Mutating a nanobody against a Chitinophaga thioredoxin domain-containing protein

The target was a thioredoxin domain-containing protein from Chitinophaga, or possibly one domain of it: MRLHTVLLGCGLLLSSVTMAQSVKGQLKGKIEMKQLTSDSAFAWFYTGVNRYDANTNMVNYIKTNKDKIQLVALVNTTDDASKKLLPAFYKVMILASVPEESIHLYGADNSGNTGNAVADGYKVKRVPVILVMRDGKEEGRISGSPKQTVEDDLAQIIMKMNNKKD

The starting binder was a nanobody: QVQLAESGGGLVQPGGSLRLSCSASGGWFYAYTMGWYRQAPGKQRELVASIGGLLDGSTNYADSVKGRFTISRDNVEKRVYLEMNNLKPEDTAVYYCNAKFGRSDYWGQGTQVTVSS

Backbone model:
């Protein structure tokens, strides 16, 4: 007999790859860049990217090391700290030519819930956060706001990462 | 790092039309402000048209081409187009594709457009 198997677990798997859901400018789940660049509710993102002036030396250092790392960002798209950090982060990623597939962006609600199992696997108590990952292991993070600039903090994390193996 | 390649230039009679195409390679295409510039012999390179990146999408045209030329982009195929209508002899130039983001500035090799009887 054919199983109408309700191993329509395929349906559940499809929902796990669904783009972030948007409610009043808050994206929850895995965020795809087109969601931030195709909706005026997110004008703060592309305006912020355009306005940010990144330090060229730090950007060049990140560029030289871009193939060693993955970047994970968890944000609340209605939160002021996230609205400041995320555009600066993406300006640096674009200028450093970091491959888009190396960058993973997730949205959280005001309770910090992402509704995404991959994002929940990171030990993140508060958003925004940017994690620098190598081979599945966290090398460092920016929590809330950078100590210096996004590009300075990222470069420092990568320098420390590189020195561990030497 | 973006590489740009133009095509669609050629010889056309006054009043004719051409469509220039620029293909881009490299990531983040949709973030770049794309433009067409032209340079006639003995002249400085000048902006013809530009179209903003991200959601900016704003277009800008040189006064000499307004109403005759249209810039557009396809972010999926990573292409920029210049539709040139009602061409005049003074439109004769080498046309260059350009991509700008922050301090980054990339150029194609150019394509010749000649408007002559």
């Amino acid at each position: 007999m054919r199983l109408h198997t309700v191993l329509l677990g395929c349906g559940l798997l499809l929902s796990s790859v669904t783009m972030a859901q948007s409610v009043k400018g808050q994206l929850k789940g895995k965020i795809e860049m087109k969601q931030l660049t195709s909706d005026s509710a997110f004008a703060w993102f592309y305006t912020g990217v355009n306005r940010y002036d990144a330090n060229t030396n730090m950007v060049n250092y990140i560029k030289t090391n871009k193939d060693k790392i993955q970047l994970v960002a968890l944000v609340n798209t209605t939160d002021d700290a996230s609205k400041k950090l995320l555009p600066a982060f993406y300006k640096v990623m674009i200028l450093a030519s970091v491959p888009e597939e190396s960058i993973h962006l997730y949205g959280a609600d005001n309770s910090g819930n992402t509704g995404n199992a991959v994002a929940d696997g990171y030990k993140v108590k508060r958003v925004p956060v940017i994690l620098v990952m190598r081979d599945g292991k966290e090398e460092g993070r920016i929590s809330g706001s950078p100590k210096q600039t996004v590009e300075d903090d990222l470069a420092q994390i990568i320098m420390k990462m590189n020195n561990k193996k030497d | 790092q973006v590489q740009l390649a133009e095509s669609g230039g050629g010889l056309v009679q006054p009043g004719g039309s051409l469509r220039l195409s620029c293909s881009a390679s490299g990531g983040w295409f949709y973030a770049y402000t794309m433009g067409w510039y032209r340079q006639a012999p003995g002249k400085q390179r000048e902006l013809v048209a530009s179209i903003g990146g991200l959601l900016d999408g704003s277009t800008n045209y040189a006064d000499s081409v307004k109403g005759r030329f249209t810039i557009s982009r396809d972010n999926v195929e990573k292409r920029v187009y210049l539709e040139m209508n009602n061409l005049k002899p003074e439109d004769t130039a080498v046309y260059y594709c350009n991509a700008k983001f922050g301090r980054s500035d990339y150029w194609g090799q150019g394509t010749q457009v000649t408007v002559s009887s």

Every structure and binding outcome here was predicted by computer, not measured in an assay. Residues are numbered sequentially along each chain, without an antibody numbering scheme.

The site was mostly helical. Target residues Y90, I94 and L95 offered a hydrophobic surface beside the charged K91, and M33, T37, Y46 and V49 formed a neighboring patch. The nanobody reached them with its three binding loops: W28, Y30 and A31 in CDR1, L54 and L55 in CDR2, and F101 in CDR3. Each mutant was made from the best design so far, called the parent sequence.

W28F/Y30F, in CDR1, made the nanobody a worse predicted binder. W28 had rested against target Y90, I94, E100 and I103 and hydrogen-bonded to the backbone of V98. Phenylalanine kept those neighbors but lacked the ring NH for that bond. F30 gave up tyrosine's hydrogen bond to target E100 and shifted toward T37, F45 and Y46, while binder A31 lost target I94. Either mutation could have been responsible.

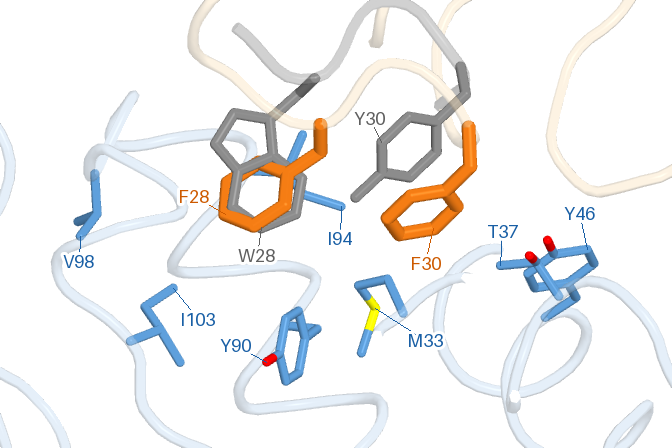
W28F/Y30F near target M33, Y46, I94 and V98, with old side chains in gray, new ones in orange and target residues in blue. Throughout, dashed lines are the polar contacts of just the one model drawn; only those that persist from model to model count as bonds in the text.

In models of the complex, A31N/L55Y bound far less favorably than the parent sequence. A31 had touched target I94, and L55 had lain against T37 and Y46. The mutant could not be placed reliably, so a polar amide beside isoleucine and crowding by the larger tyrosine were only possible explanations.

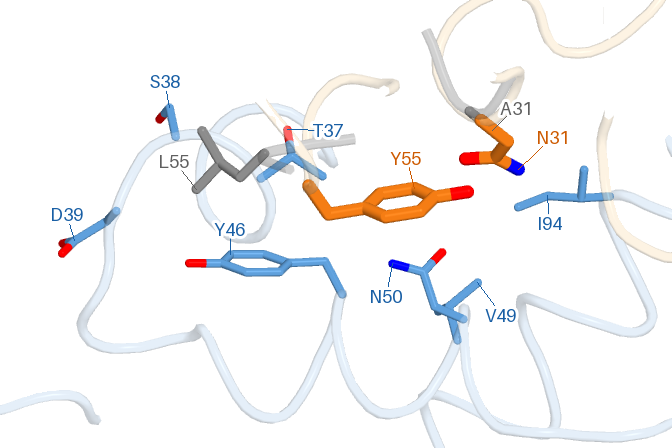
A31N/L55Y laid onto the parent's pose, near target T37, Y46 and I94.

Y30K/S104D was expected to weaken the complex greatly. It removed the ring that met target M33 and E100, and put a charge at CDR3 position 104, where serine had grazed the hydrophobic target L95. No dependable binding geometry emerged to show which change mattered.

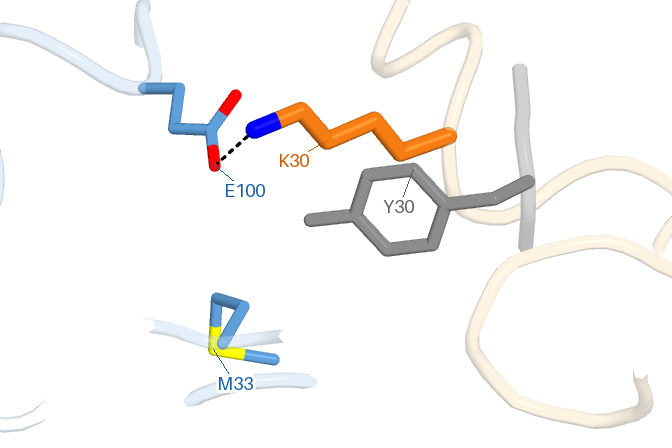
Y30K beside target M33 and E100.

With L55I/F101V, predicted affinity fell sharply, and again the arrangement of the complex was uncertain. F101 had spanned target V49, K91, I94 and L95, a reach that valine probably could not match, although the altered branching at binder position 55 may also have hurt.

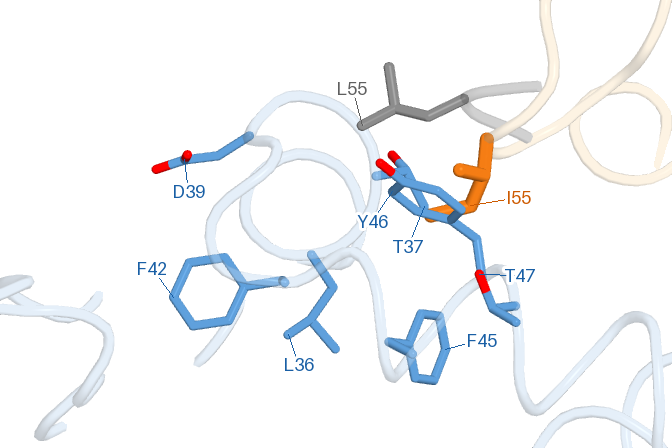
L55I laid onto the parent's pose, near target T37, F45 and Y46.

The Y30F/S104L mutant was predicted to be a stronger binder than its parent. L104 settled against target L95, which serine had hardly reached. F30 lost the hydrogen bond to target E100 but kept M33 and added T37. Pairing two leucines was a plausible source of the gain, though neither mutation was tested alone. Both were carried forward.

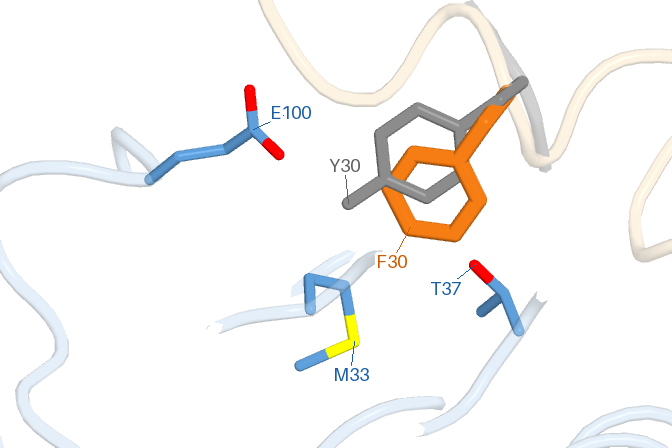
Y30F among target M33, T37 and E100.

G102D, in CDR3, made the nanobody bind far better in the prediction. Glycine had made no steady contact, whereas aspartate formed a salt bridge with target K91 and lay against both K91 and L95. Binder R103 also gained contact with L95. This single mutation earned the credit, probably by giving the lysine at the edge of the hydrophobic surface an opposite charge to pair with. It joined the parent sequence.

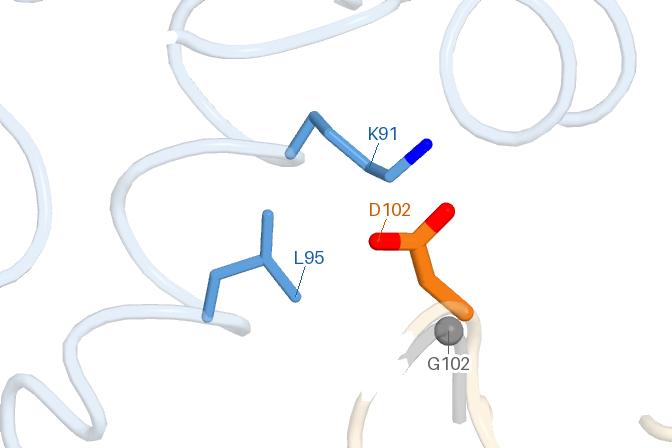
G102D beside target K91 and L95.

When modelled with the target, F30Y/D102N bound less favorably than the new parent. Tyrosine restored the hydrogen bond to target E100. The neutral N102 still touched K91 and L95 but lost the salt bridge, and binder Q1 lost its backbone hydrogen bond to target S97. The result fit the idea that charge mattered at position 102, though the tyrosine may have contributed.

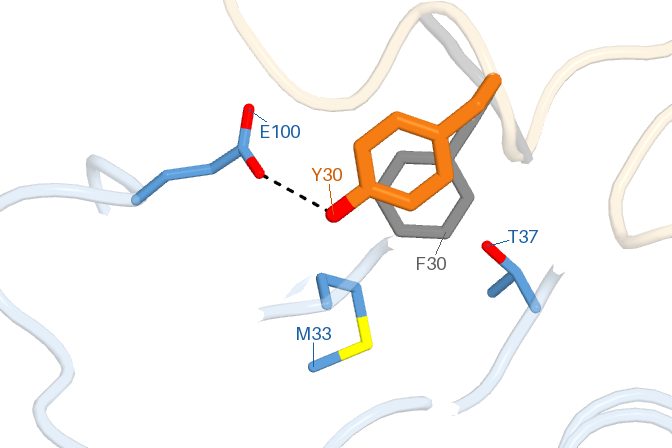
F30Y among target M33, T37 and E100.

G27K/W28F was expected to leave the complex much weaker. K27 reached target P99 and E100 and formed a salt bridge with E101, where glycine had only brushed E100. However, F28 lacked the hydrogen bonds that W28 had made to target V98 and E100, and binder Q1 lost its bond to S97. Both mutants containing W28F had now fared poorly, which suggested a role for tryptophan without isolating it.

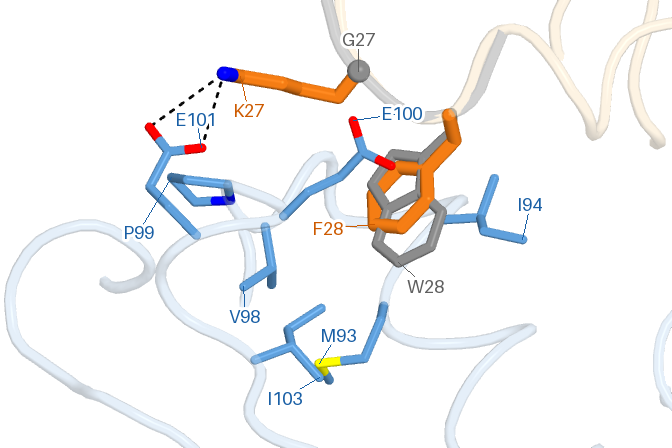
G27K/W28F near target I94, V98, P99, E100 and E101.

Where L54M/R103P was introduced, computed affinity slipped. M54 reached target F45, Y46 and V49, while leucine in this parent had only skimmed T37. Proline kept target L95 but lost arginine's hydrogen bonds to target T56 and the backbone of A54. Binder Q1, L55 and D102 also shed contacts. Proline cannot donate hydrogen bonds and restricts the backbone, which may have outweighed anything methionine added.

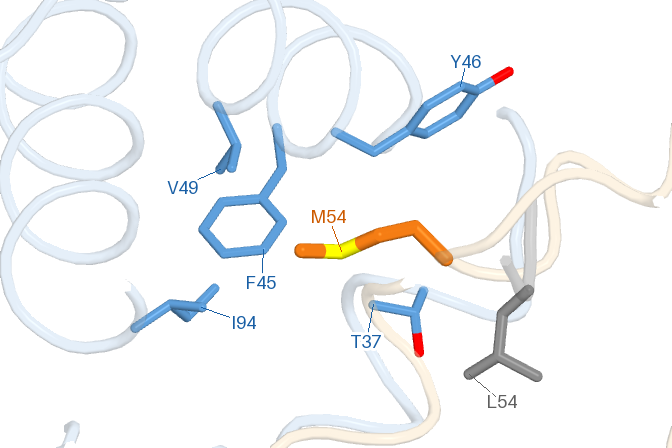
L54M near target T37, F45, Y46 and V49.

The F101D mutant was a far weaker predicted binder than the parent sequence. It could not be positioned on the target with any certainty. An acid had helped next door at 102, but here it replaced a ring lying among target V49, K91, I94 and L95. The likely cost was losing that hydrophobic cover and forcing a charge against nonpolar side chains.

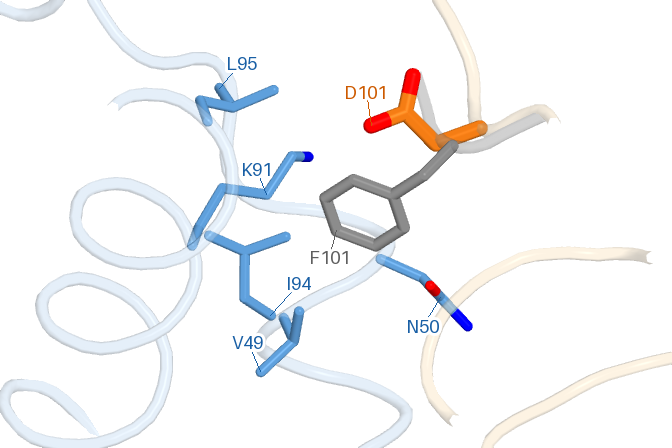
F101D laid onto the parent's pose, near target V49, K91, I94 and L95.

F30R/L55K improved predicted binding. R30 lay along target M33 and K34 in place of M33 and T37, and K55 kept Y46 while releasing T37 and S38. Neither formed a salt bridge, but both have long carbon stems that can serve as packing surfaces. Elsewhere, binder W28 gained target M33, A31 regained I94, and binder D56 formed a backbone-to-backbone hydrogen bond with T37, although Q1 lost its bond to S97. The benefit may have come from this resettling of the loops. Both mutations entered the parent sequence.

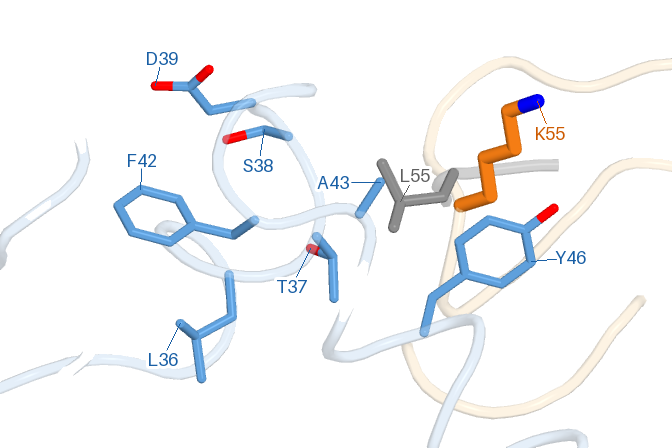
L55K near target T37, S38 and Y46.

In the computed complex, L54G/F101L bound far less favorably than this parent. Glycine gave up most of leucine's contact with target T37 and V49. L101 kept only I94 of the surface that phenylalanine had covered. Binder K55 moved from target Y46 toward T37 and S38, and W28 and A31 lost contacts too. Shrinking two hydrophobic side chains at once probably left the interface poorly filled.

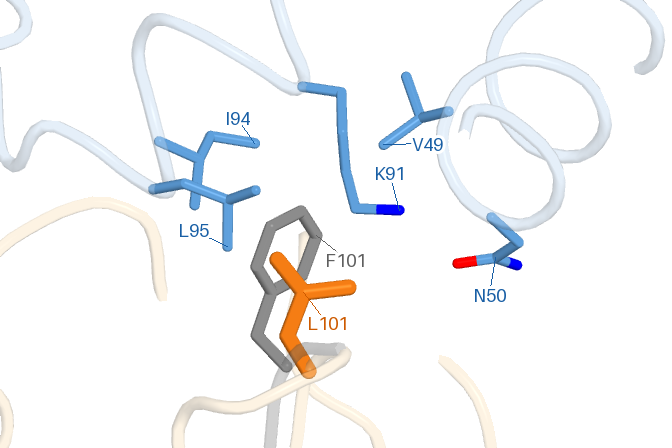
F101L among target V49, K91, I94 and L95.

R30Y/L54I was expected to weaken the complex. Tyrosine traded target K34 for a hydrogen bond to E100, and I54 added Y46 to leucine's contacts. Meanwhile, binder W28 lost target M33, and D56 lost its hold on T37, including the backbone bond. Some of the contacts that had arrived with F30R/L55K were thus undone.

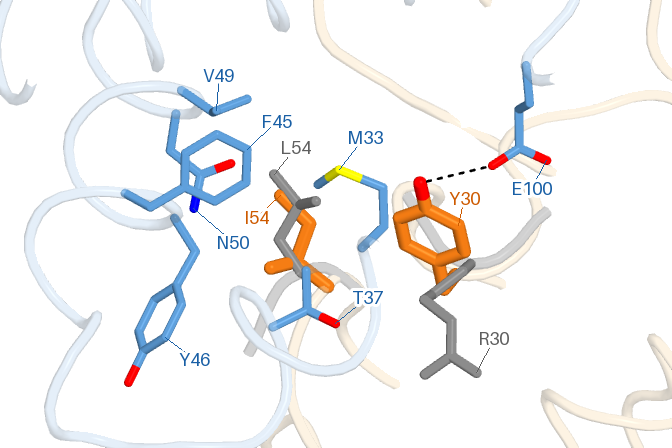
R30Y/L54I near target M33, T37, Y46, V49 and E100.

With D56N in CDR2, predicted affinity was roughly preserved. Aspartate had touched target T37 and S38 and made the backbone bond to T37, while asparagine only grazed the two residues. The lost contacts had no clear cost, suggesting that this bond was dispensable. The parent sequence stayed as it was.

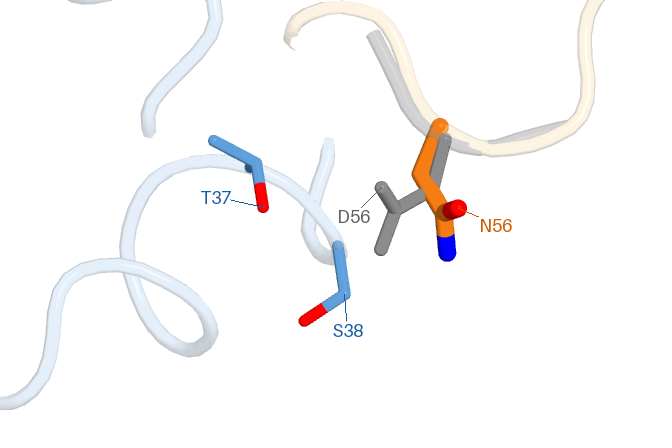
D56N beside target T37 and S38.

Built from the same parent, K55R/F101I was by far the weaker binder in the prediction. R55 touched target Y46 just as lysine had, but I101 kept only K91 and L95, losing V49 and I94. Binder D102 fitted less closely against K91, R103 lost its bond to the backbone of target A54, and D56 loosened against T37. Although the mutations were not separated, hydrophobicity alone seemed insufficient at 101 without the ring's breadth.

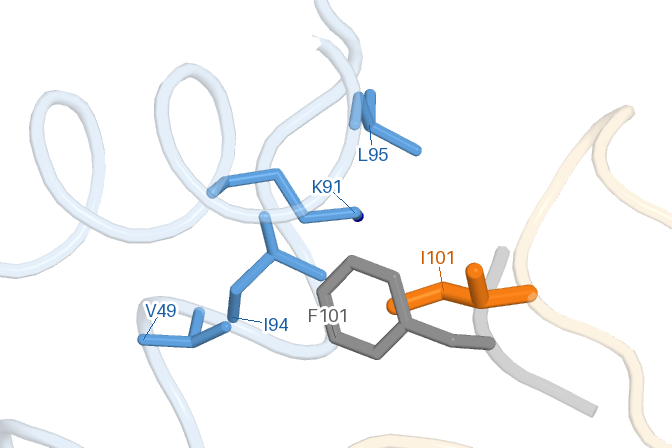
F101I among target V49, K91, I94 and L95.

L54I alone made about no difference to predicted binding and was not kept. Isoleucine retained target T37 and V49 and added M33, F45 and Y46, so touching more residues did not by itself improve the design. The result also pointed to R30Y as the likely liability in R30Y/L54I, despite its hydrogen bond to target E100.

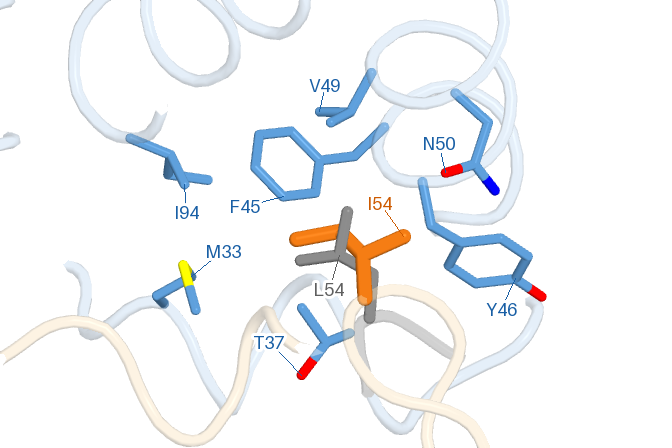
L54I near target M33, T37, F45, Y46 and V49.

In the modelled complex, D56Y bound about as favorably as the parent sequence, which was retained. Tyrosine kept the backbone bond to target T37 but lost aspartate's other contacts with T37 and S38. Together with D56N, this suggested that the side chain at binder position 56 mattered little.

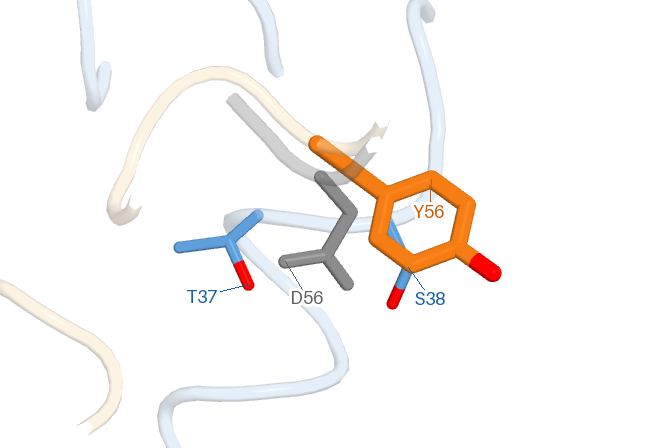
D56Y beside target T37 and S38.

The best design carried Y30R/L55K/G102D/S104L relative to the start. It was predicted to bind far better than the starting nanobody, with a confidently modelled interface. Its sequence was: QVQLAESGGGLVQPGGSLRLSCSASGGWFRAYTMGWYRQAPGKQRELVASIGGLKDGSTNYADSVKGRFTISRDNVEKRVYLEMNNLKPEDTAVYYCNAKFDRLDYWGQGTQVTVSS

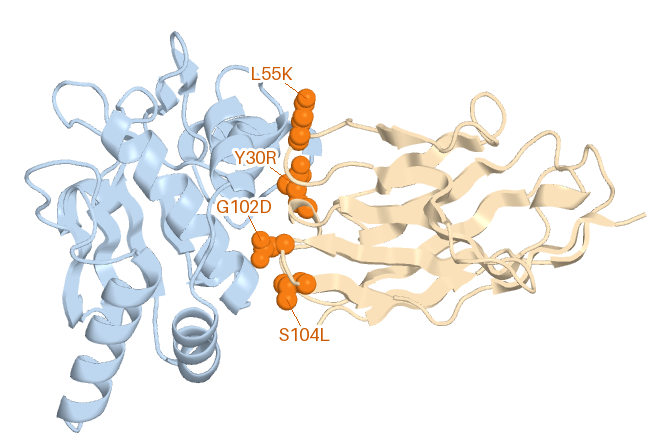
The whole final complex, with the target in pale blue, the binder in pale orange and the side chains of Y30R/L55K/G102D/S104L as orange spheres.

The predictions favored a binder with two large aromatic side chains around target I94. F101 spanned target V49, K91, I94 and L95, while W28 covered the surface around Y90 and M93 and hydrogen-bonded to the backbone of V98. Beside these anchors, the clearest gain came from an acid at binder position 102, paired with target K91. The favored CDR3 also had R103 donating hydrogen bonds to target A54 and T56, and a hydrophobic L104 against L95. Long, flexible R30 and K55 were favored together near target M33 and Y46. Binder position 54 accepted leucine or isoleucine, and 56 tolerated both replacements tried.

The predictions argued against a charged or smaller side chain at binder position 101, and against returning to tyrosine at 30 for its hydrogen bond. Phenylalanine at 28, glycine at 54, asparagine at 102, proline at 103 and aspartate at 104 also looked worth avoiding, as did A31N/L55Y, though all were seen only in double mutants. New contacts elsewhere never made up for replacing W28 or F101.